# Mutating a minibinder against a snake galectin

The starting design is a 69-residue minibinder directed at a galectin from the snake family Colubridae. Nothing here is tested at the bench: all structures and all effects on binding are a model's predictions.

Target sequence: MHIFLIFALTFTLSAQQDSRGTNDDCRLSSNQGNSPGINTGSRFSSNQVMLPFKNIIPGGLKPKMTFIIRGFVPWKASSFGIDFVAGPDIALHINPRLSQGTVVRNSFLKGSWGPEELDLPFNPFEYGKFFELSISCGKYQFIVYANDEFLFSYTHRYIDFQKINTLKINGDVIFSYIQY

Starting binder: QKFYVAKTKEQVKERVALLKEALKEKKGLSLQTKAAVKFIKELFKAAKEAGFSKEEISEMKQELKEAAQ

Here is the predicted structure of the unmutated complex.
């Protein structure tokens, strides 16, 4: 499997992504960037488990863009989320729920969640395991591989790609690397 | 563009500490999987860019190996 190159990306806002130092203050960020249904439960920030990421996608999302994410699921993880954000909307929300053994995919559009997509050939998110995700923006769908195996596709529900200009990752996951 | 999510020594240390704790909780986990090798490689590239010495990086790698045993 070849890693797809990101076409027109500039690294512009890395300092903002780490503005809260280690991003350890999860109690203050438990609102998940104003997205209802993501990490909405009561959360206590007393450790360094939550290492959120937020960064701009310069010029917004474009077909042929690929996102590489290398992460690790800590023991006793509850859930985490990967969001492709367009202002108040979430074009794609990828939500592994470790306690349920599911990976929920959905979109938050015009103030509400759409239908959930749950089908998977396998679940790569297991306690104490490392993973690599490849998330590609195709013309008609996102195409996602985990550990070099096809995981799911997601037909675009939000098609104003230029407005999809923010990548957010929150919850019980540790990342070492993100590329796009 | 490449983003190493840990940009400071503190952020690197936090990730190493979190990994050590997680690895101790579930013994027998392999650091030899393709995903693990990639993750750890990028973490220690970030450590080098954050200013850790080769000796400090070697020590942190050894700590992770011991925690995984």
């Amino acid at each position: 499997m070849h890693i797809f190159l990101i076409f027109a990306l500039t690294f512009t806002l890395s300092a903002q992504q780490d503005s809260r130092g280690t991003n350890d203050d999860c109690r203050l960020s438990s609102n998940q960037g104003n997205s209802p249904g993501i990490n909405t439960g009561s959360r206590f920030s007393s450790n360094q488990v939550m290492l959120p990421f937020k960064n701009i996608i310069p010029g917004g999302l474009k077909p042929k863009m690929t996102f590489i994410i290398r992460g690790f699921v800590p023991w006793k993880a509850s859930s985490f989320g990967i969001d492709f954000v367009a202002g108040p909307d979430i074009a794609l929300h990828i939500n592994p729920r470790l306690s349920q053994g599911t990976v929920v995919r959905n979109s938050f559009l015009k103030g509400s969640w759409g239908p959930e997509e749950l089908d998977l050939p396998f679940n790569p998110f297991e306690y104490g395991k490392f993973f690599e995700l490849s998330i590609s923006c195709g013309k008609y769908q996102f195409i996602v591989y985990a550990n070099d195996e096809f995981l799911f596709s997601y037909t675009h529900r939000y098609i104003d790609f230029q407005k999809i200009n923010t990548l957010k990752i929150n919850g019980d996951v540790i990342f070492s690397y993100i590329q796009y | 563009q490449k983003f190493y999510v840990a940009k400071t020594k503190e952020q690197v240390k936090e990730r190493v500490a979190l990994l050590k704790e997680a690895l101790k909780e579930k013994k027998g986990l392999s650091l030899q999987t393709k995903a693990a090798v990639k993750f750890i490689k990028e973490l220690f590239k970030a450590a080098k860019e954050a200013g850790f010495s080769k000796e400090e990086i070697s020590e942190m790698k050894q700590e992770l190996k011991e925690a995984a045993q």

The binder's short N-terminal strand runs along the end of the target chain, with binder F3 making backbone hydrogen bonds to target I178. Two binder helices cover the neighbouring sheet, where L19, A35, A36 and F39 gather around target F130. The loop between them reaches target W75 and G128, and binder K38 and E42 form salt bridges with target E132 and R70, respectively. This design is the first lead.

## Round 1: L29V

Provided L29V is present, the binder's hold on the target is predicted to tighten. In the loop between the helices, leucine touches only target G128, whereas valine also meets F72 and W75. The binder settles a little differently: its L23 reaches target F72, and its E25 trades a hydrogen bond with W75 for a salt bridge with target K76. The shorter side chain may let the loop nestle closer to the aromatic rings. This variant becomes the current lead.

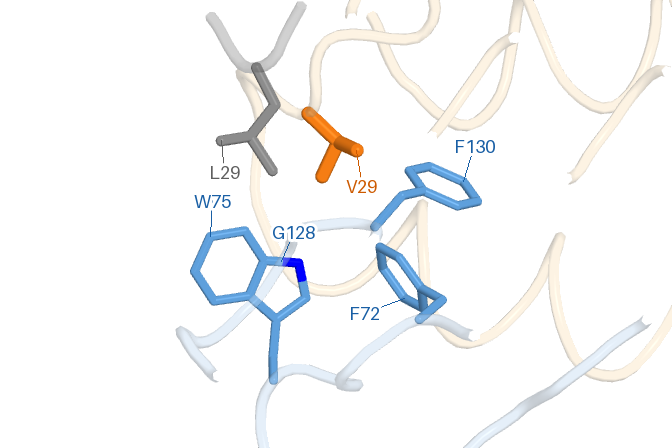
L29V beside target F72, W75, G128 and F130, with the old side chain gray, the new one orange and target residues blue. Dashes in these pictures mark polar contacts in a single prediction; a bond that most other predictions lack is treated as absent in the text.

## Round 2: K7Q and A35L

The K7Q/A35L variant's predicted grip is far looser than before. Binder position 7, in the loop after the strand, goes from no stable contact to grazing target L28. On the second helix, leucine 35 touches target F130 and F131 just as alanine does, but the binder adopts a different pose. The larger side chain may not fit this close approach, though the two mutations cannot be separated. Both are dropped.

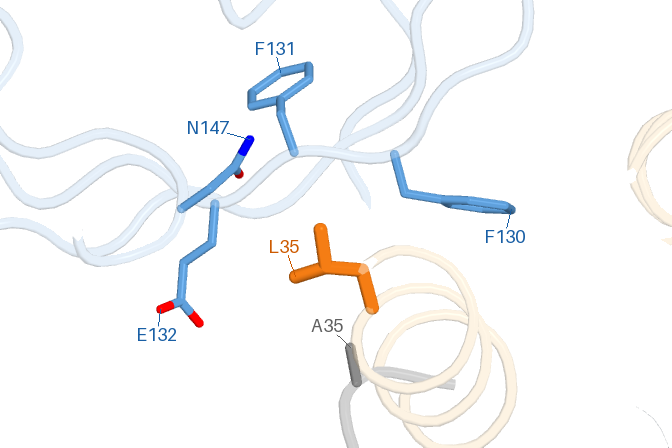
A35L with target F130, F131, E132 and N147, the old binder overlaid on the new pose.

## Round 3: V5I

If the binder takes on V5I, its predicted engagement is about the same. Just past the strand, isoleucine keeps valine's contacts with target F175 and S176, including the backbone hydrogen bond to S176. It also reaches F53 and I178 as the binder adjusts. There seems to be room for the extra carbon but little reward for it, and the lead keeps V5.

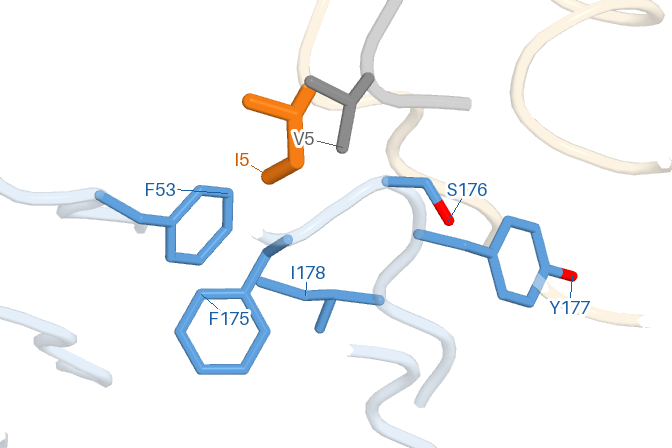
V5I among target F53, F175, S176, Y177 and I178.

## Round 4: Q11N and A36V

The Q11N/A36V variant is predicted to bind far worse. The model cannot place it reliably, so there are no new contacts to read. In the lead, Q11 on the first helix has no lasting target contact, while A36 on the second rests against target F130. Crowding by the branched valine is a plausible cause, but Q11N may contribute. Neither is kept.

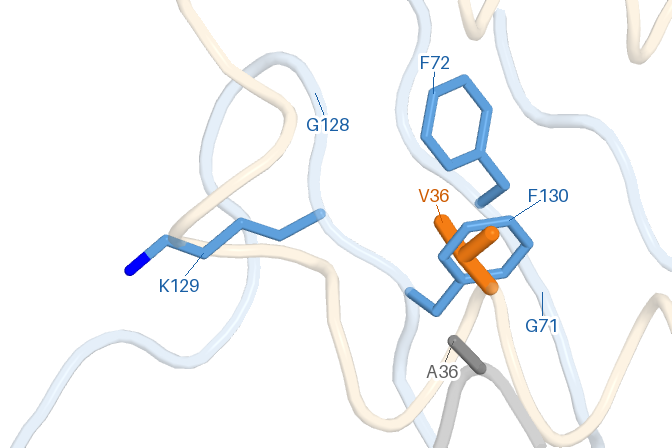
A36V near target G71, F72, G128, K129 and F130, the variant overlaid on the earlier design's pose.

## Round 5: K34R

Summary for K34R: a neutral change in predicted binding. At this second-helix position, lysine and arginine alike only brush target D148. The binder moves somewhat, and its A22 loses target F72. Exchanging one positive side chain for another seems to matter little at such a marginal contact. K34 stays.

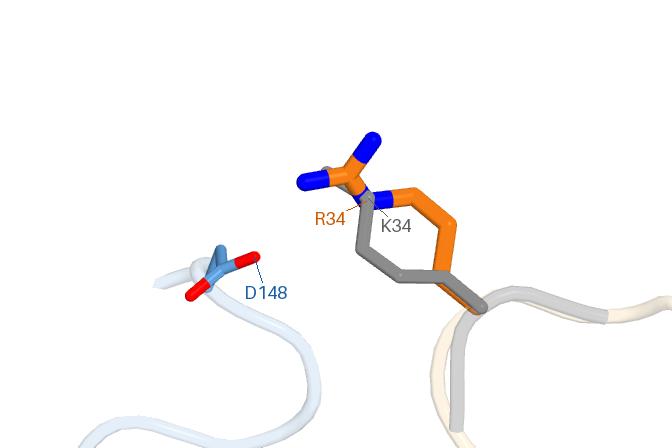
K34R next to target D148.

## Round 6: L31M and E42D

In the model, the L31M/E42D variant looks like a far better binder than the current lead. Methionine 31, in the loop between the helices, lies against target F130 as leucine does. On the second helix, aspartate 42 retains glutamate's salt bridge to target R70 and contact with Y177, and adds a hydrogen bond to S176. As the binder repositions, its V5 gains target I178, while L23 leaves F72 and F39 leaves R70.

The shorter acid may be better placed to hold R70 and S176 together, but flexible methionine could also help, so neither gets sole credit. Both enter the current lead.

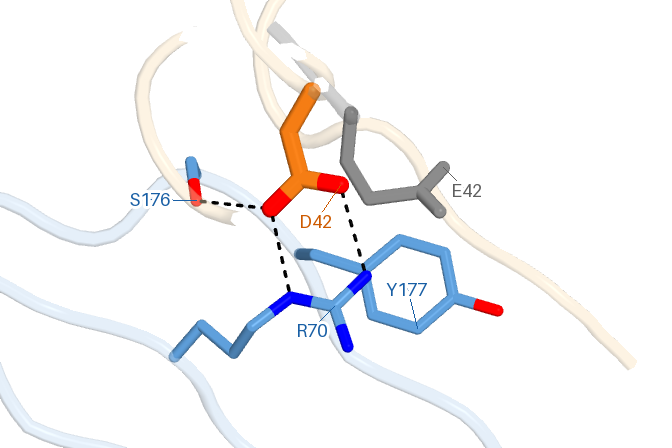
E42D with target R70, S176 and Y177.

## Round 7: A36S

With A36S present, the binder's hold is expected to loosen. Serine touches target F130 as alanine does, with some movement of the binder. Its hydroxyl finds no hydrogen bond on the target, and tucking a polar group against a phenyl ring probably costs more than it returns. The lead keeps A36.

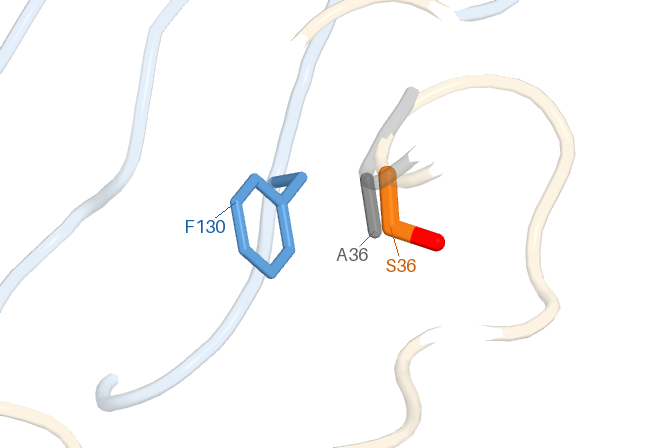
A36S against target F130.

## Round 8: F3Y

The F3Y variant's computed grip is about as tight as before. On the binder's strand, tyrosine preserves the contacts with target N55, I178 and Y180 and the backbone bonding to I178. Its hydroxyl adds a hydrogen bond to N55, which may merely replace one with water. F3 is retained.

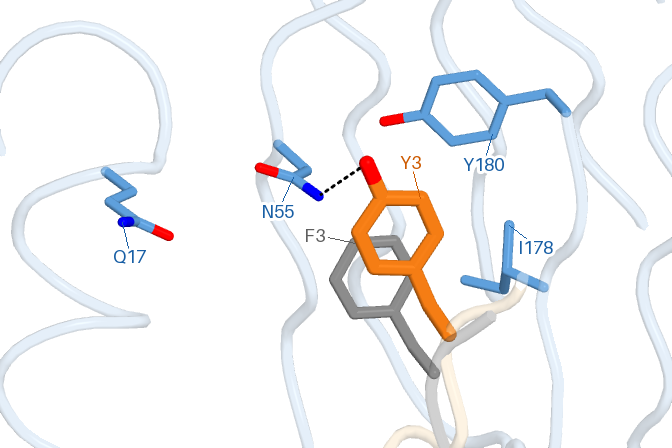
F3Y with target Q17, N55, I178 and Y180.

## Round 9: F39T

If the binder takes on F39T, its engagement is predicted to be severely impaired. From the second helix, phenylalanine spans target G71, F72, F130, I174, F175 and S176. Threonine reaches only F130. Binder L18, L23 and I40 pick up contacts, but these apparently cannot replace a large ring filling the hydrophobic centre of the site. F39 stays.

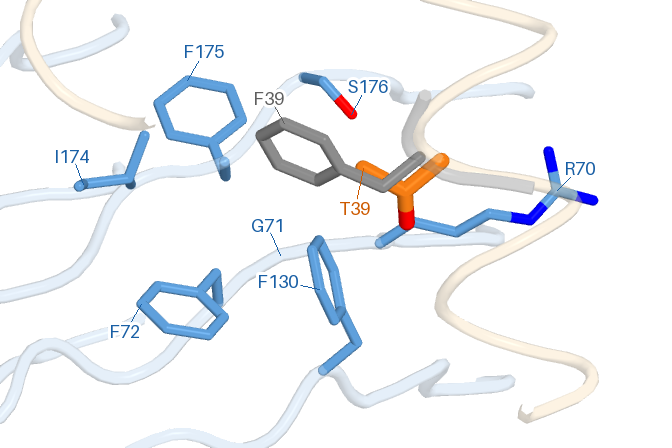
F39T amid target R70, G71, F72, F130, I174, F175 and S176.

## Round 10: A36G

The A36G variant is predicted to bind about as well as the lead. Without the methyl group, position 36 only skims target F130. Elsewhere, binder V5 exchanges target I178 for L51, and E14 and R15 reach target V49. Taken with the serine and valine variants, this suggests that avoiding bulk and polar groups here matters more than the methyl contact itself. The lead is unchanged.

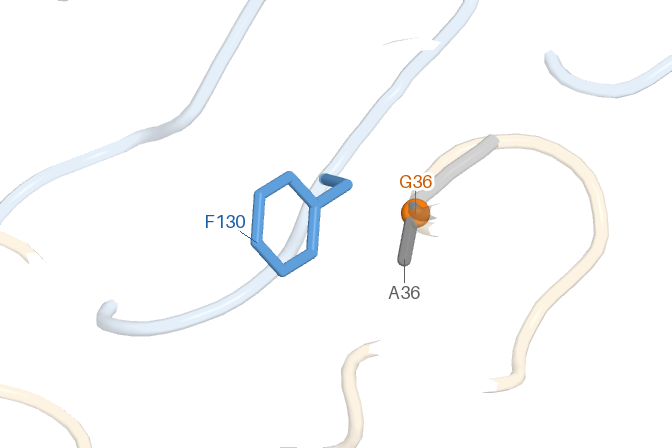
A36G beside target F130.

## Round 11: K38I

Summary for K38I: a predicted setback. Lysine 38, on the second helix, sits near the similarly charged target R70 but forms a salt bridge with E132. Isoleucine keeps the R70 contact and gives up both charge interactions. The binder also shifts, and its R15 loses target L51. The salt bridge seems worth more than relief from the repulsion, and K38 is kept.

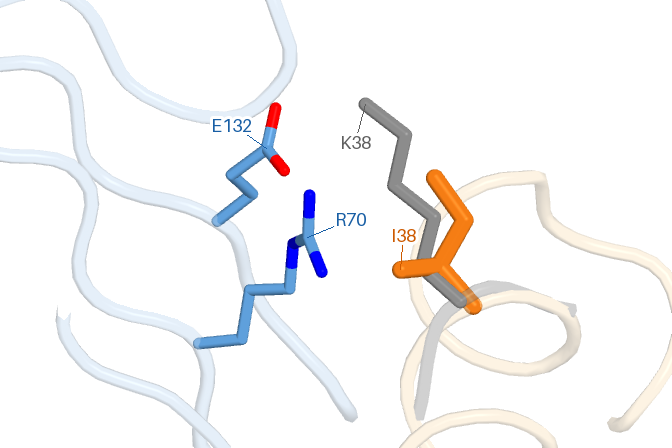
K38I with target R70 and E132, the old binder overlaid on the new pose.

## Round 12: V5Y and R15F

The V5Y/R15F variant looks like a worse binder than the current lead in the prediction. Tyrosine 5 stays with target S176 but loses valine's contacts with F175, Y177 and I178. On the first helix, position 15 moves from target L51 to I174, and binder L19 loses F72 as the pose changes slightly. Tyrosine may be too large for valine's niche, although either ring could be responsible. Both are discarded.

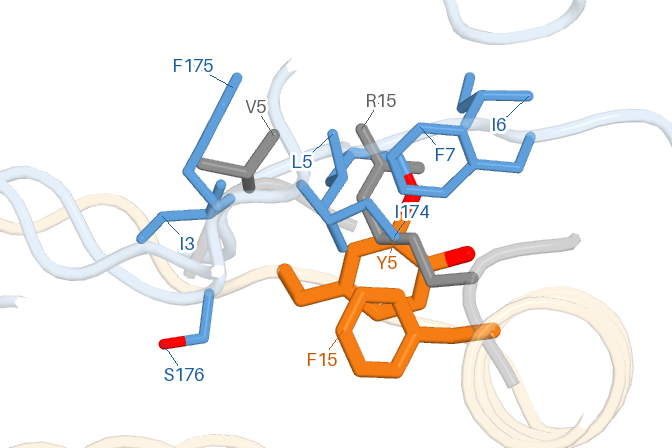
V5Y and R15F with target I3, L5, I6, F7, I174, F175 and S176.

## Round 13: R15N

Provided R15N is present, the modelled hold tightens. Asparagine touches target I174 in place of L51, and binder V5 now reaches L51. Phenylalanine also touches I174 in round 12, so that contact alone is an unconvincing explanation. Removing a long, charged side chain from a hydrophobic patch may instead let its neighbours settle. R15N joins the current lead.

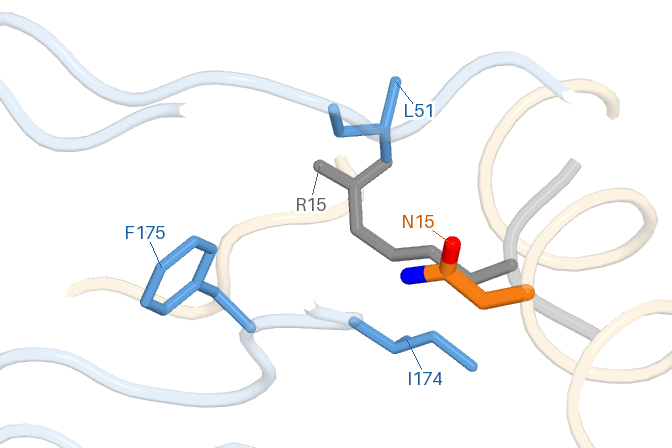
R15N near target L51, I174 and F175.

## Round 14: D42N

The D42N variant's predicted grip is far looser than before. Asparagine still touches target S176 and Y177, but the salt bridge to R70 becomes a plain hydrogen bond, and the hydrogen bond to S176 disappears. The binder shifts: its F39 gains contacts, while V5 and Q11 lose target L51 and N15 loses I174. Since the two side chains are nearly the same size, the result points to the value of the carboxylate. D42 stays.

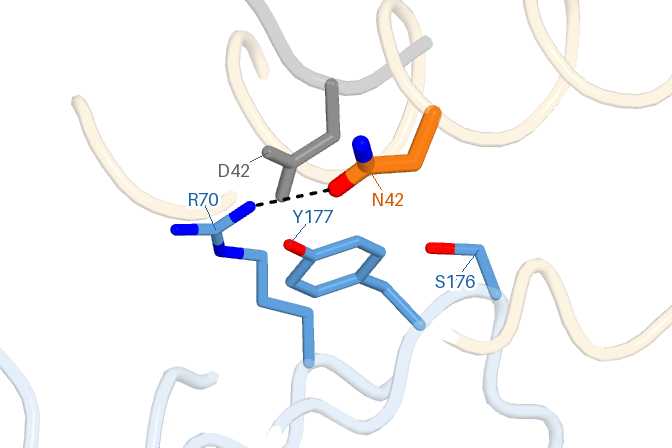
D42N with target R70, S176 and Y177.

## Round 15: E25K

If the binder takes on E25K, its engagement is expected to be greatly impaired. At the end of the first helix, either side chain lies against target W75, but lysine brings a positive charge near target K76. Repulsion may explain why the binder moves and its V29 loses W75. The lead keeps E25.

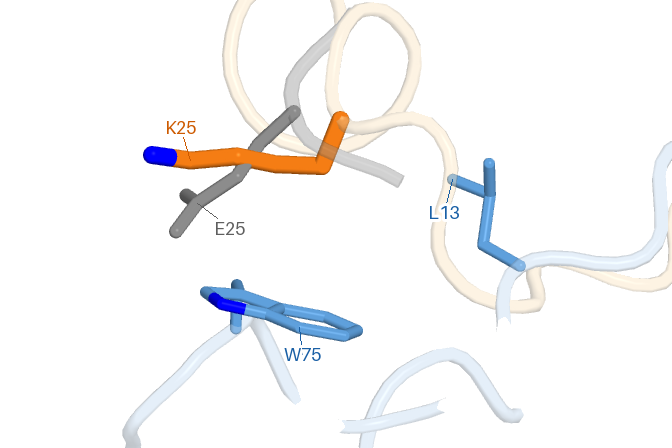
E25K with target L13 and W75, the old binder overlaid on the new pose.

## What this target wants

The best design is the round 13 lead, carrying R15N, L29V, L31M and E42D. It is predicted to bind far better than the start, with a confidently modelled interface.

Final binder: QKFYVAKTKEQVKENVALLKEALKEKKGVSMQTKAAVKFIKDLFKAAKEAGFSKEEISEMKQELKEAAQ

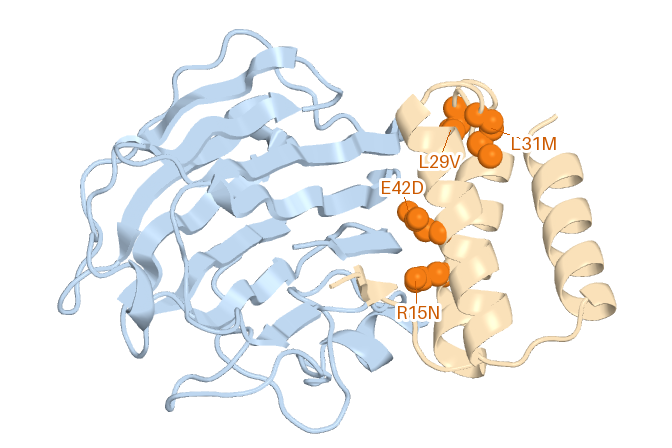
The final complex, with the target pale blue, the binder pale orange and side chains that differ from the start as orange spheres.

The predictions favor a hydrophobic centre built on a large ring at binder position 39, spanning target F72, F130 and I174. Binder L19, M31, A35 and A36 also surround F130, and compact V29 suits the edge by target W75. Position 36 does best with alanine or glycine, less well with serine. Larger residues at 35 and 36 are suspect, though each appears only in a double mutant.

Around that centre, the predictions favor matched charges: an acid at binder 42 for target R70, with aspartate also reaching S176, and lysine at 38 for target E132. They disfavor neutralising either position or putting lysine at 25, near target K76.

Along the binder's strand, they favor keeping the backbone pairing with target S176, I178 and Y180, with phenylalanine or tyrosine at 3 and valine or isoleucine at 5. Nearby, asparagine is preferred to arginine at 15. Added contacts alone, as with V5I and F3Y, are no guarantee of better predicted binding.